Researcher: The target is a fibronectin type-III domain of usherin. Where does this 82-residue minibinder sit on it?

Target sequence: PPPHLEVQMAPGGFQPTVSLLWTGPLQPNGKVLYYELYRRQIATQPRKSNPVLIYNGSSTSFIDSELLPFTEYEYQVWAVNSAGKAPSSWTWCRTGPA

Starting binder: MSYYKNVLFSPVSEDGKYYRLTMILDGEEKEGFVKKSASKDEIVDLVESVLEENGYKLVAYSYSPDEEKDTIKARFEIVPLN

Folding the sequences together gives this model.
Amino acid sequence: PPPHLEVQMAPGGFQPTVSLLWTGPLQPNGKVLYYELYRRQIATQPRKSNPVLIYNGSSTSFIDSELLPFTEYEYQVWAVNSAGKAPSSWTWCRTGPA
Amino acid sequence: MSYYKNVLFSPVSEDGKYYRLTMILDGEEKEGFVKKSASKDEIVDLVESVLEENGYKLVAYSYSPDEEKDTIKARFEIVPLN
């Protein structure tokens, strides 16, 4: 079963933040060793949709900061164990204006 | 002043083509329907239209799908138009 990722927006401002919380698989084929969290920016200009690894570790939460205002971002988390890795669905959000 | 609304998009039926969502604005429950095939832009346009009809502007949002439950958890930051 895949992990489930939830995104919550912080209030807008010059450098908005996004709080991410997730749960691991309930019945993994092995112990989850760590998680990888990816972010990609959805811009209205020439589009690069390559995800960037912004966190890997054992925690199930992360606060992404120093984001651009009024900008769309998407996030996905992967649960990694000895057998392989499984992704969540992408979440998506738009930060507030400056 | 910003207000925050947590909204759950729930399936209308197990094999239906629509999500149903509700939110409370000014003490009144508002209801909407959106196709599951709708694009992100179409969903945002719908939400913005409903909010504007009720005197609010959508400032920021997040959408967190849960494919196992066939739901979407959304959070909206809104401000009054006046």

Modeller: The site is mostly strand, taking in the target's His4 to Met9, Glu72, Glu74 and Thr91 to Thr95, plus nearby loops. Every structure and outcome here comes from computation, not measurement. Each round ranks a variant against the parent, the best design so far.

Researcher: Round one changes the binder's tyrosine 61 to serine. In strand 4, Tyr61 hydrogen-bonds to target Glu72, lies against Trp92, Cys93 and Arg94, and pairs backbones with Arg94.

Modeller: Predicted binding is far weaker, and the parent stays. The variant has no reliable placement on the target, which suggests that this parent depends on the tyrosine's contacts.

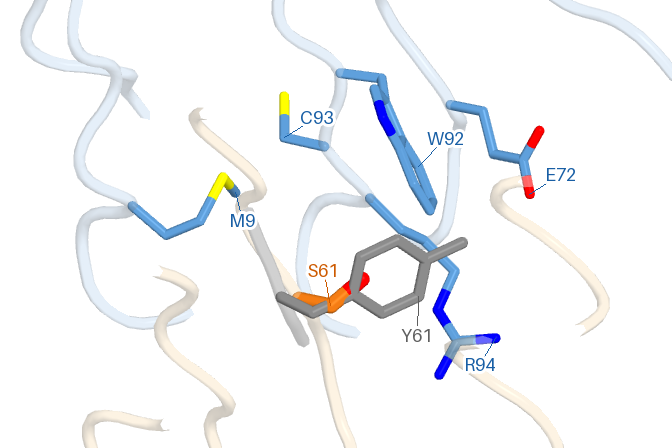
Tyrosine 61 (gray) to serine (orange), overlaid on the parent's pose, with target Glu72, Trp92 and Arg94 in blue. Only one of the repeated predictions is pictured each time, with dashes for its possible hydrogen bonds; the text counts only contacts that most of the models share.

Researcher: What about arginine 75 to histidine, in strand 5? The arginine only grazes target Met9.

Modeller: Predicted binding is about the same, so the edit is set aside. His75 hydrogen-bonds to target Glu6 and rests against Gln8, without evident benefit.

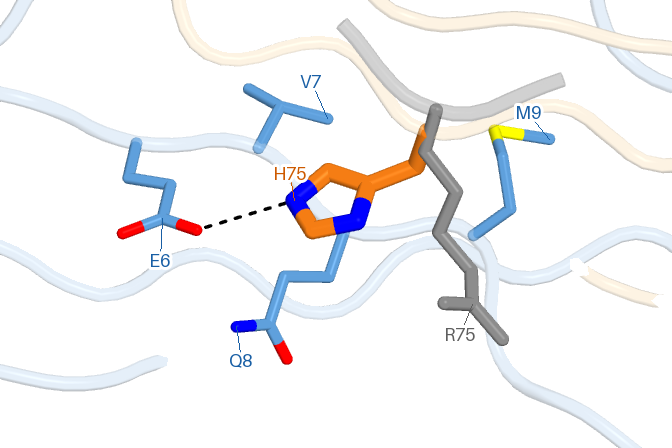
Arginine 75 to histidine, beside target Glu6, Gln8 and Met9.

Researcher: And glutamate 68 to aspartate? This loop residue brushes the target's Pro1 and Pro2.

Modeller: There is little change in predicted binding, and the parent stands. Asp68 meets target His4 with packing and a hydrogen bond, while binder Ser62 loses contact with target Met9. The gain and loss may cancel.

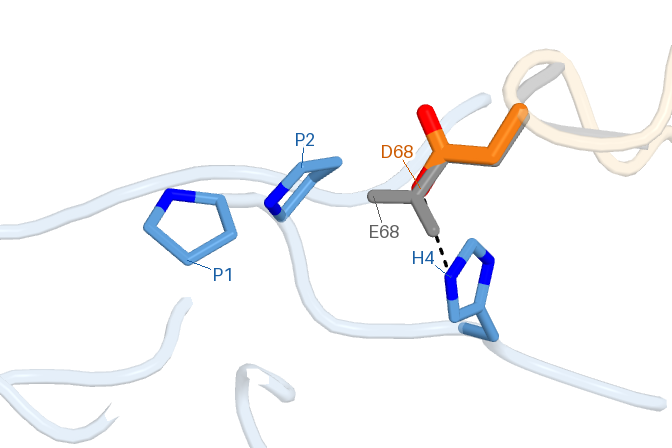
Glutamate 68 to aspartate, near target Pro1, Pro2 and His4.

Researcher: Next come tyrosine 63 to phenylalanine and glutamate 77 to aspartate, together. Tyr63, in strand 4, lies against target Trp92 and pairs with its backbone. Glu77, in strand 5, skims target Ala10, Pro11 and Gly12.

Modeller: The pair makes predicted binding much weaker and is dropped. No dependable bound structure emerges, so contacts cannot explain the loss, and this round cannot separate the edits.

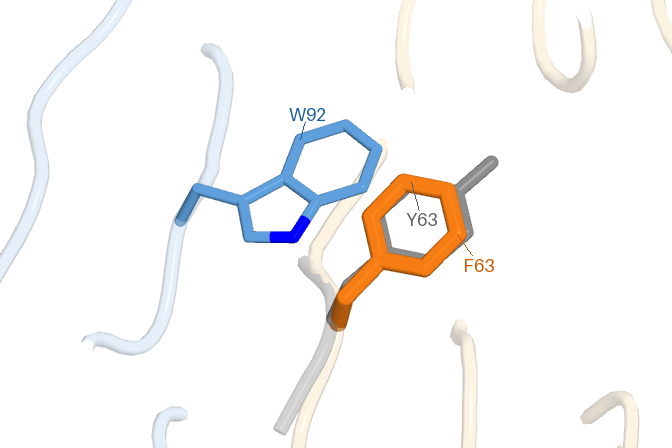
Tyrosine 63 to phenylalanine, overlaid on the parent's pose beside target Trp92.

Researcher: How about alanine 60 to histidine with aspartate 66 to leucine? Both are in strand 4, touching target Thr95 and His4 respectively.

Modeller: Binding is predicted to be far weaker, so the parent remains. The variant's position is uncertain. Histidine might crowd the alanine's space, or leucine might suit a polar neighbour poorly, but neither edit appears alone.

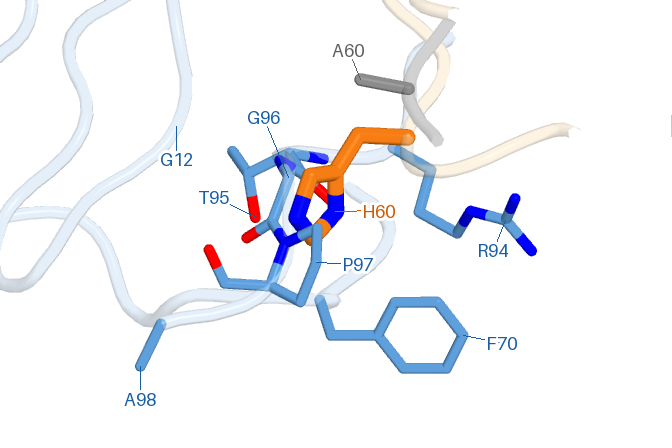
Alanine 60 to histidine, overlaid on the parent's pose near target Arg94, Thr95 and Pro97.

Researcher: What does valine 59 to isoleucine do? Val59, also in strand 4, rests on target Pro97.

Modeller: It leaves predicted binding essentially unchanged, and valine stays. Isoleucine rests on the same proline, so its extra carbon apparently adds little to this hydrophobic contact.

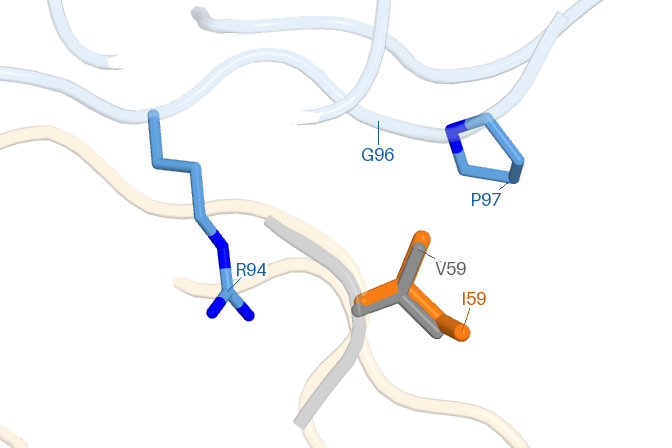
Valine 59 to isoleucine, beside target Gly96 and Pro97.

Researcher: Then serine 62 to alanine, in the middle of that strand. The serine hydrogen-bonds to the backbone of target Val7 and touches Val7, Met9 and Cys93.

Modeller: Predicted binding is stronger, and Ala62 enters the parent. It makes only light contact with target Met9, Trp92 and Cys93, while binder Pro65 shifts from target Thr91 to Trp92. A methyl group may suit this largely nonpolar patch better, since a buried hydroxyl gives up water and its hydrogen bond does not always repay that cost.

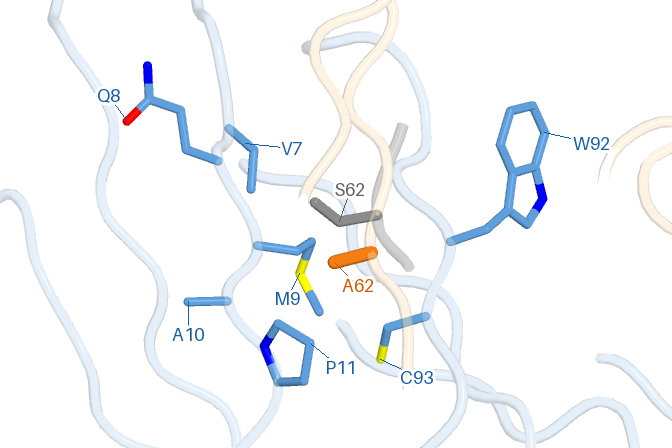
Serine 62 to alanine, among target Val7, Met9, Trp92 and Cys93.

Researcher: What about lysine 73 to histidine? From strand 5, the lysine forms a salt bridge with target Glu6.

Modeller: Predicted binding holds roughly level, and Lys73 is retained. Histidine lies against Glu6 and hydrogen-bonds to it, plausibly replacing one polar interaction with another of similar worth.

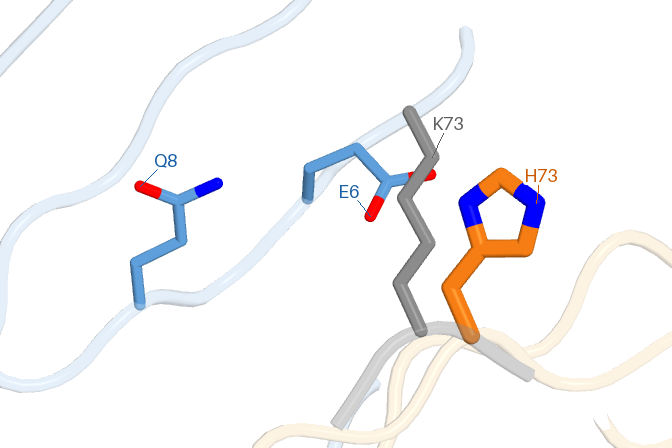
Lysine 73 to histidine, near target Glu6 and Gln8.

Researcher: Now tyrosine 61 to serine and arginine 75 to histidine come together. In this parent, Tyr61 hydrogen-bonds to target Glu72, touches Cys93 and Arg94, and pairs with Arg94's backbone. Binder Arg75 grazes target Met9.

Modeller: Predicted binding is far stronger, and both edits carry forward. Ser61 keeps the backbone pairing, while His75 hydrogen-bonds to target Glu6 and touches Gln8. The binder's helix 1 also gains contacts: Asp41 forms a salt bridge with target Arg94, and Val44 settles against target Trp92 and Arg94. Binder Pro65 loses target Trp92, and binder Glu67 loses its hydrogen bond to target Ser89.

Removing the ring may let the helix close in. Yet on the starting design, serine alone is very damaging and histidine alone is neutral. The benefit seems to depend on their combination, on Ala62, or on both.

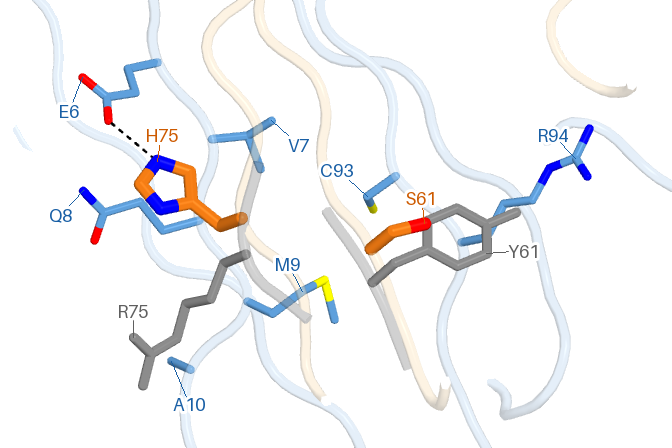
Tyrosine 61 to serine and arginine 75 to histidine, with target Glu6, Gln8 and Arg94.

Researcher: How does tyrosine 63 to phenylalanine fare alone? Tyr63 still has its packing and backbone pairing with target Trp92.

Modeller: Predicted binding hardly moves, and tyrosine stays. Phenylalanine keeps both interactions, so the hydroxyl looks dispensable. That casts suspicion on glutamate 77 to aspartate in the earlier pair, although the parents differ.

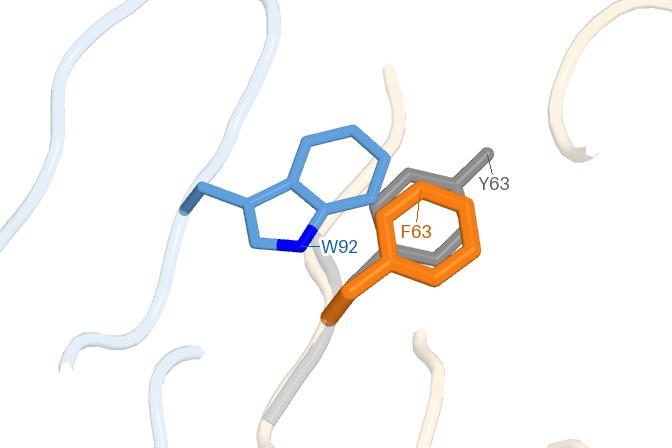
Tyrosine 63 to phenylalanine, beside target Trp92.

Researcher: And isoleucine 43 to leucine, in helix 1? The isoleucine just reaches target Trp92.

Modeller: This gives stronger predicted binding and becomes the parent. Leu43 has no consistent contact with the target, so the contacts do not explain the gain. An effect on the helix's packing within the binder is one possibility.

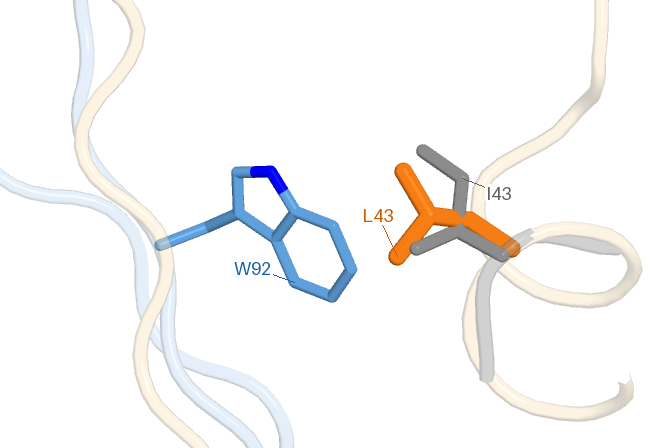
Isoleucine 43 to leucine, near target Trp92.

Researcher: Take alanine 60 to leucine with serine 61 to glutamate. Ala60 sits against target Met9 and Thr95, and Ser61 pairs backbones with target Arg94.

Modeller: Together they leave predicted binding much weaker, and neither is kept. Those contacts persist, and Glu61 also leans on Arg94. Binder Val59 gains a backbone bond with target Gly96, but binder Ala62 loses target Gln8 and Met9. Binder His75, bonded to target Met9's backbone in this parent, switches to Glu6. The larger side chains may displace the strand, though neither can be singled out.

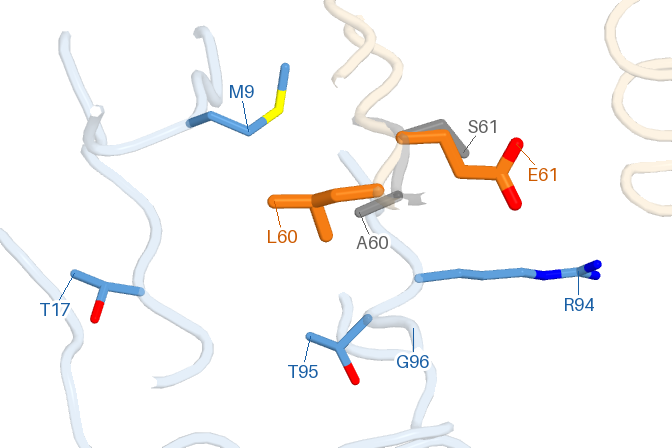
Alanine 60 to leucine and serine 61 to glutamate, with target Met9, Arg94 and Thr95.

Researcher: What happens with alanine 62 to methionine? The alanine now nestles against target Val7, Gln8 and Met9.

Modeller: Predicted binding becomes far weaker, so alanine remains. Methionine keeps those neighbours and adds target Cys93, but binder Tyr4 and Ser64 lose their packing against target Pro11 and Glu6, respectively. A long side chain here probably props the surfaces apart, however well its hydrophobic character suits the patch.

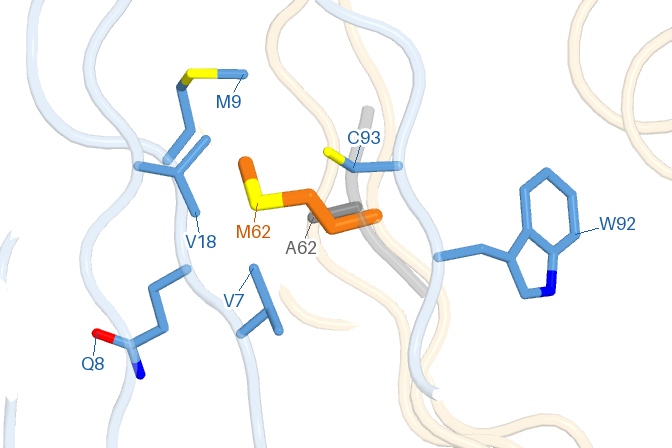
Alanine 62 to methionine, among target Val7, Gln8, Met9 and Cys93.

Researcher: Back in helix 1, what about aspartate 41 to glutamate? Asp41 has the salt bridge with target Arg94.

Modeller: The result is weaker predicted binding, and the parent stands. Glu41 makes the same bridge, so the contacts offer no clear cause. The longer, more flexible side chain may cost more to hold in place.

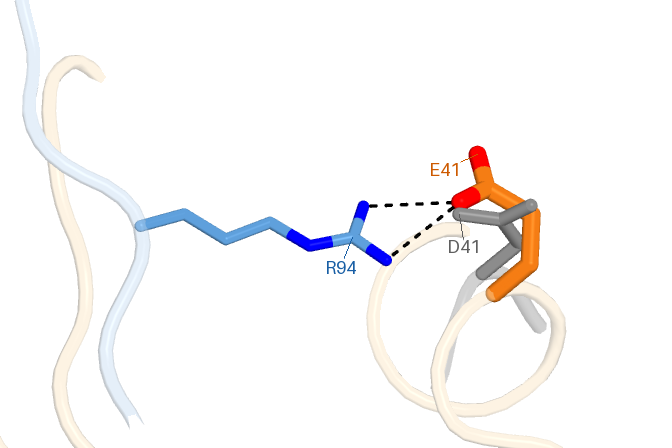
Aspartate 41 to glutamate, beside target Arg94.

Researcher: Another round combines serine 61 to tryptophan and histidine 75 to methionine. Ser61 pairs with target Arg94, while His75 touches target Gln8 and Met9 and hydrogen-bonds to Met9's backbone.

Modeller: Predicted binding is much weaker, and both are discarded. Trp61 keeps the pairing and spreads over target Glu72, Trp92, Cys93 and Arg94. Met75 keeps the packing but loses the hydrogen bond. Binder Val59, Pro65 and Glu67 gain contacts, yet the helix loses Asp41's salt bridge and Val44's packing. This fits the idea that a ring at 61 holds the helix off, although the edit at 75 may share the blame.

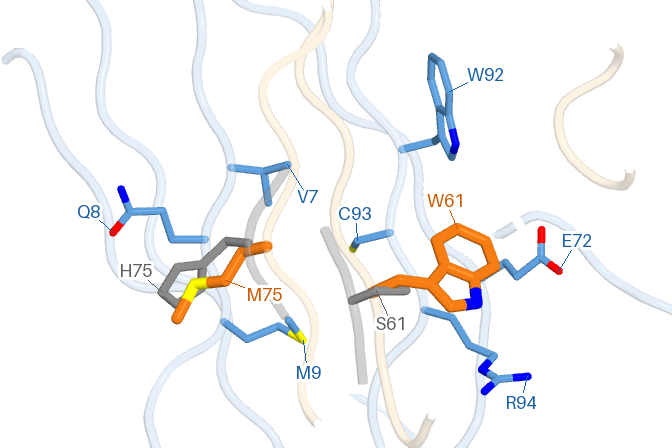
Serine 61 to tryptophan and histidine 75 to methionine, with target Met9, Glu72, Trp92 and Arg94.

Researcher: And alanine 62 to methionine with tyrosine 63 to methionine? Ala62 contacts target Val7, Gln8 and Met9, and Tyr63 lies against target Trp92, bonded to its backbone.

Modeller: Binding is expected to be far weaker, leaving the parent in place. Met62 additionally reaches target Val18 and Cys93, and Met63 keeps both Trp92 interactions. Binder Lys40 loses its salt bridge to target Glu72, while binder Val44 and Ser64 come off target Arg94 and Glu6. Met62 is very damaging alone, so this says little about Met63.

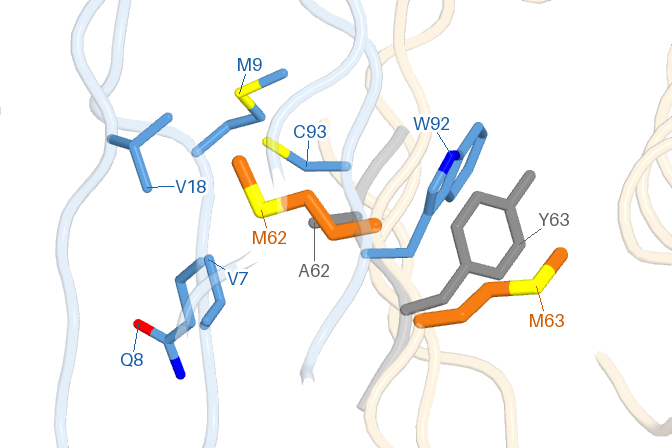
Alanine 62 to methionine and tyrosine 63 to methionine, near target Val7, Val18, Trp92 and Cys93.

Researcher: How about serine 64 to threonine? This strand 4 serine touches target Glu6 and hydrogen-bonds to Val7's backbone.

Modeller: Predicted binding is weaker, so serine stays. Threonine preserves both interactions and also touches target Thr91. No lost contact accounts for the result, but its branched side chain may fit awkwardly between the target's strands.

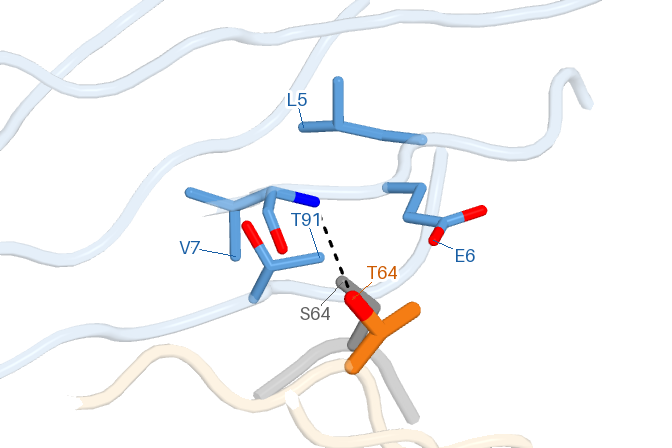
Serine 64 to threonine, among target Glu6, Val7 and Thr91.

Researcher: What of tyrosine 63 to histidine, where the tyrosine has its packing and backbone bond with target Trp92?

Modeller: With histidine, predicted binding is weaker, and the edit is dropped. Both interactions survive. Since phenylalanine is tolerated, the smaller, more polar ring is probably a poorer partner for tryptophan.

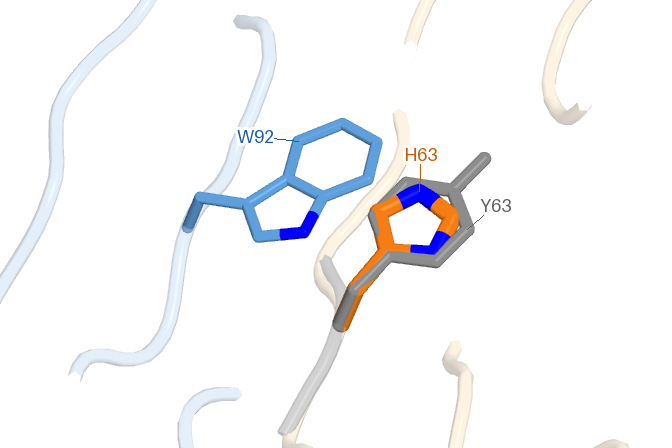
Tyrosine 63 to histidine, beside target Trp92.

Researcher: Which design ranks highest overall?

Modeller: The one carrying isoleucine 43 to leucine, tyrosine 61 to serine, serine 62 to alanine and arginine 75 to histidine. Its predicted binding is far stronger than the starting design's, and its interface is modelled with confidence.

Final binder: MSYYKNVLFSPVSEDGKYYRLTMILDGEEKEGFVKKSASKDELVDLVESVLEENGYKLVASAYSPDEEKDTIKAHFEIVPLN

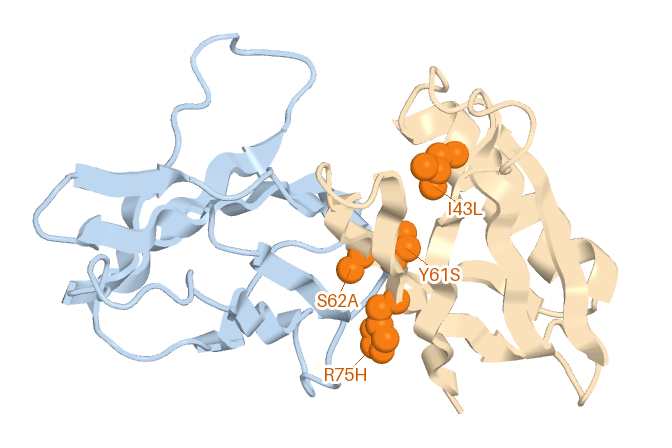
The final complex, with the target pale blue, the binder pale orange and side chains that differ from the start as orange spheres.

Researcher: So what does this target want from a binder?

Modeller: The predictions favor a strand whose positions 61 and 63 pair with the backbone of target Arg94 and Trp92. Along it, they favor alanine at 62, serine at 64, and tyrosine or phenylalanine at 63. Serine at 61 is favored too, but only in the company of Ala62 and His75.

Around that strand, binder Lys40 forms salt bridges with target Glu72 and Glu74, binder Asp41 bridges to target Arg94, and binder Val44 covers target Trp92 and Arg94. Leucine is preferred at 43, apparently indirectly. Binder Lys73 and His75 supply polar partners for target Glu6 and Met9's backbone.

The predictions argue against bulk at 62 and, on the less certain evidence of paired edits, at 60 and 61. They also disfavor glutamate at 41, histidine at 63 and threonine at 64. A larger side chain can add contacts of its own while costing the rest of the interface more.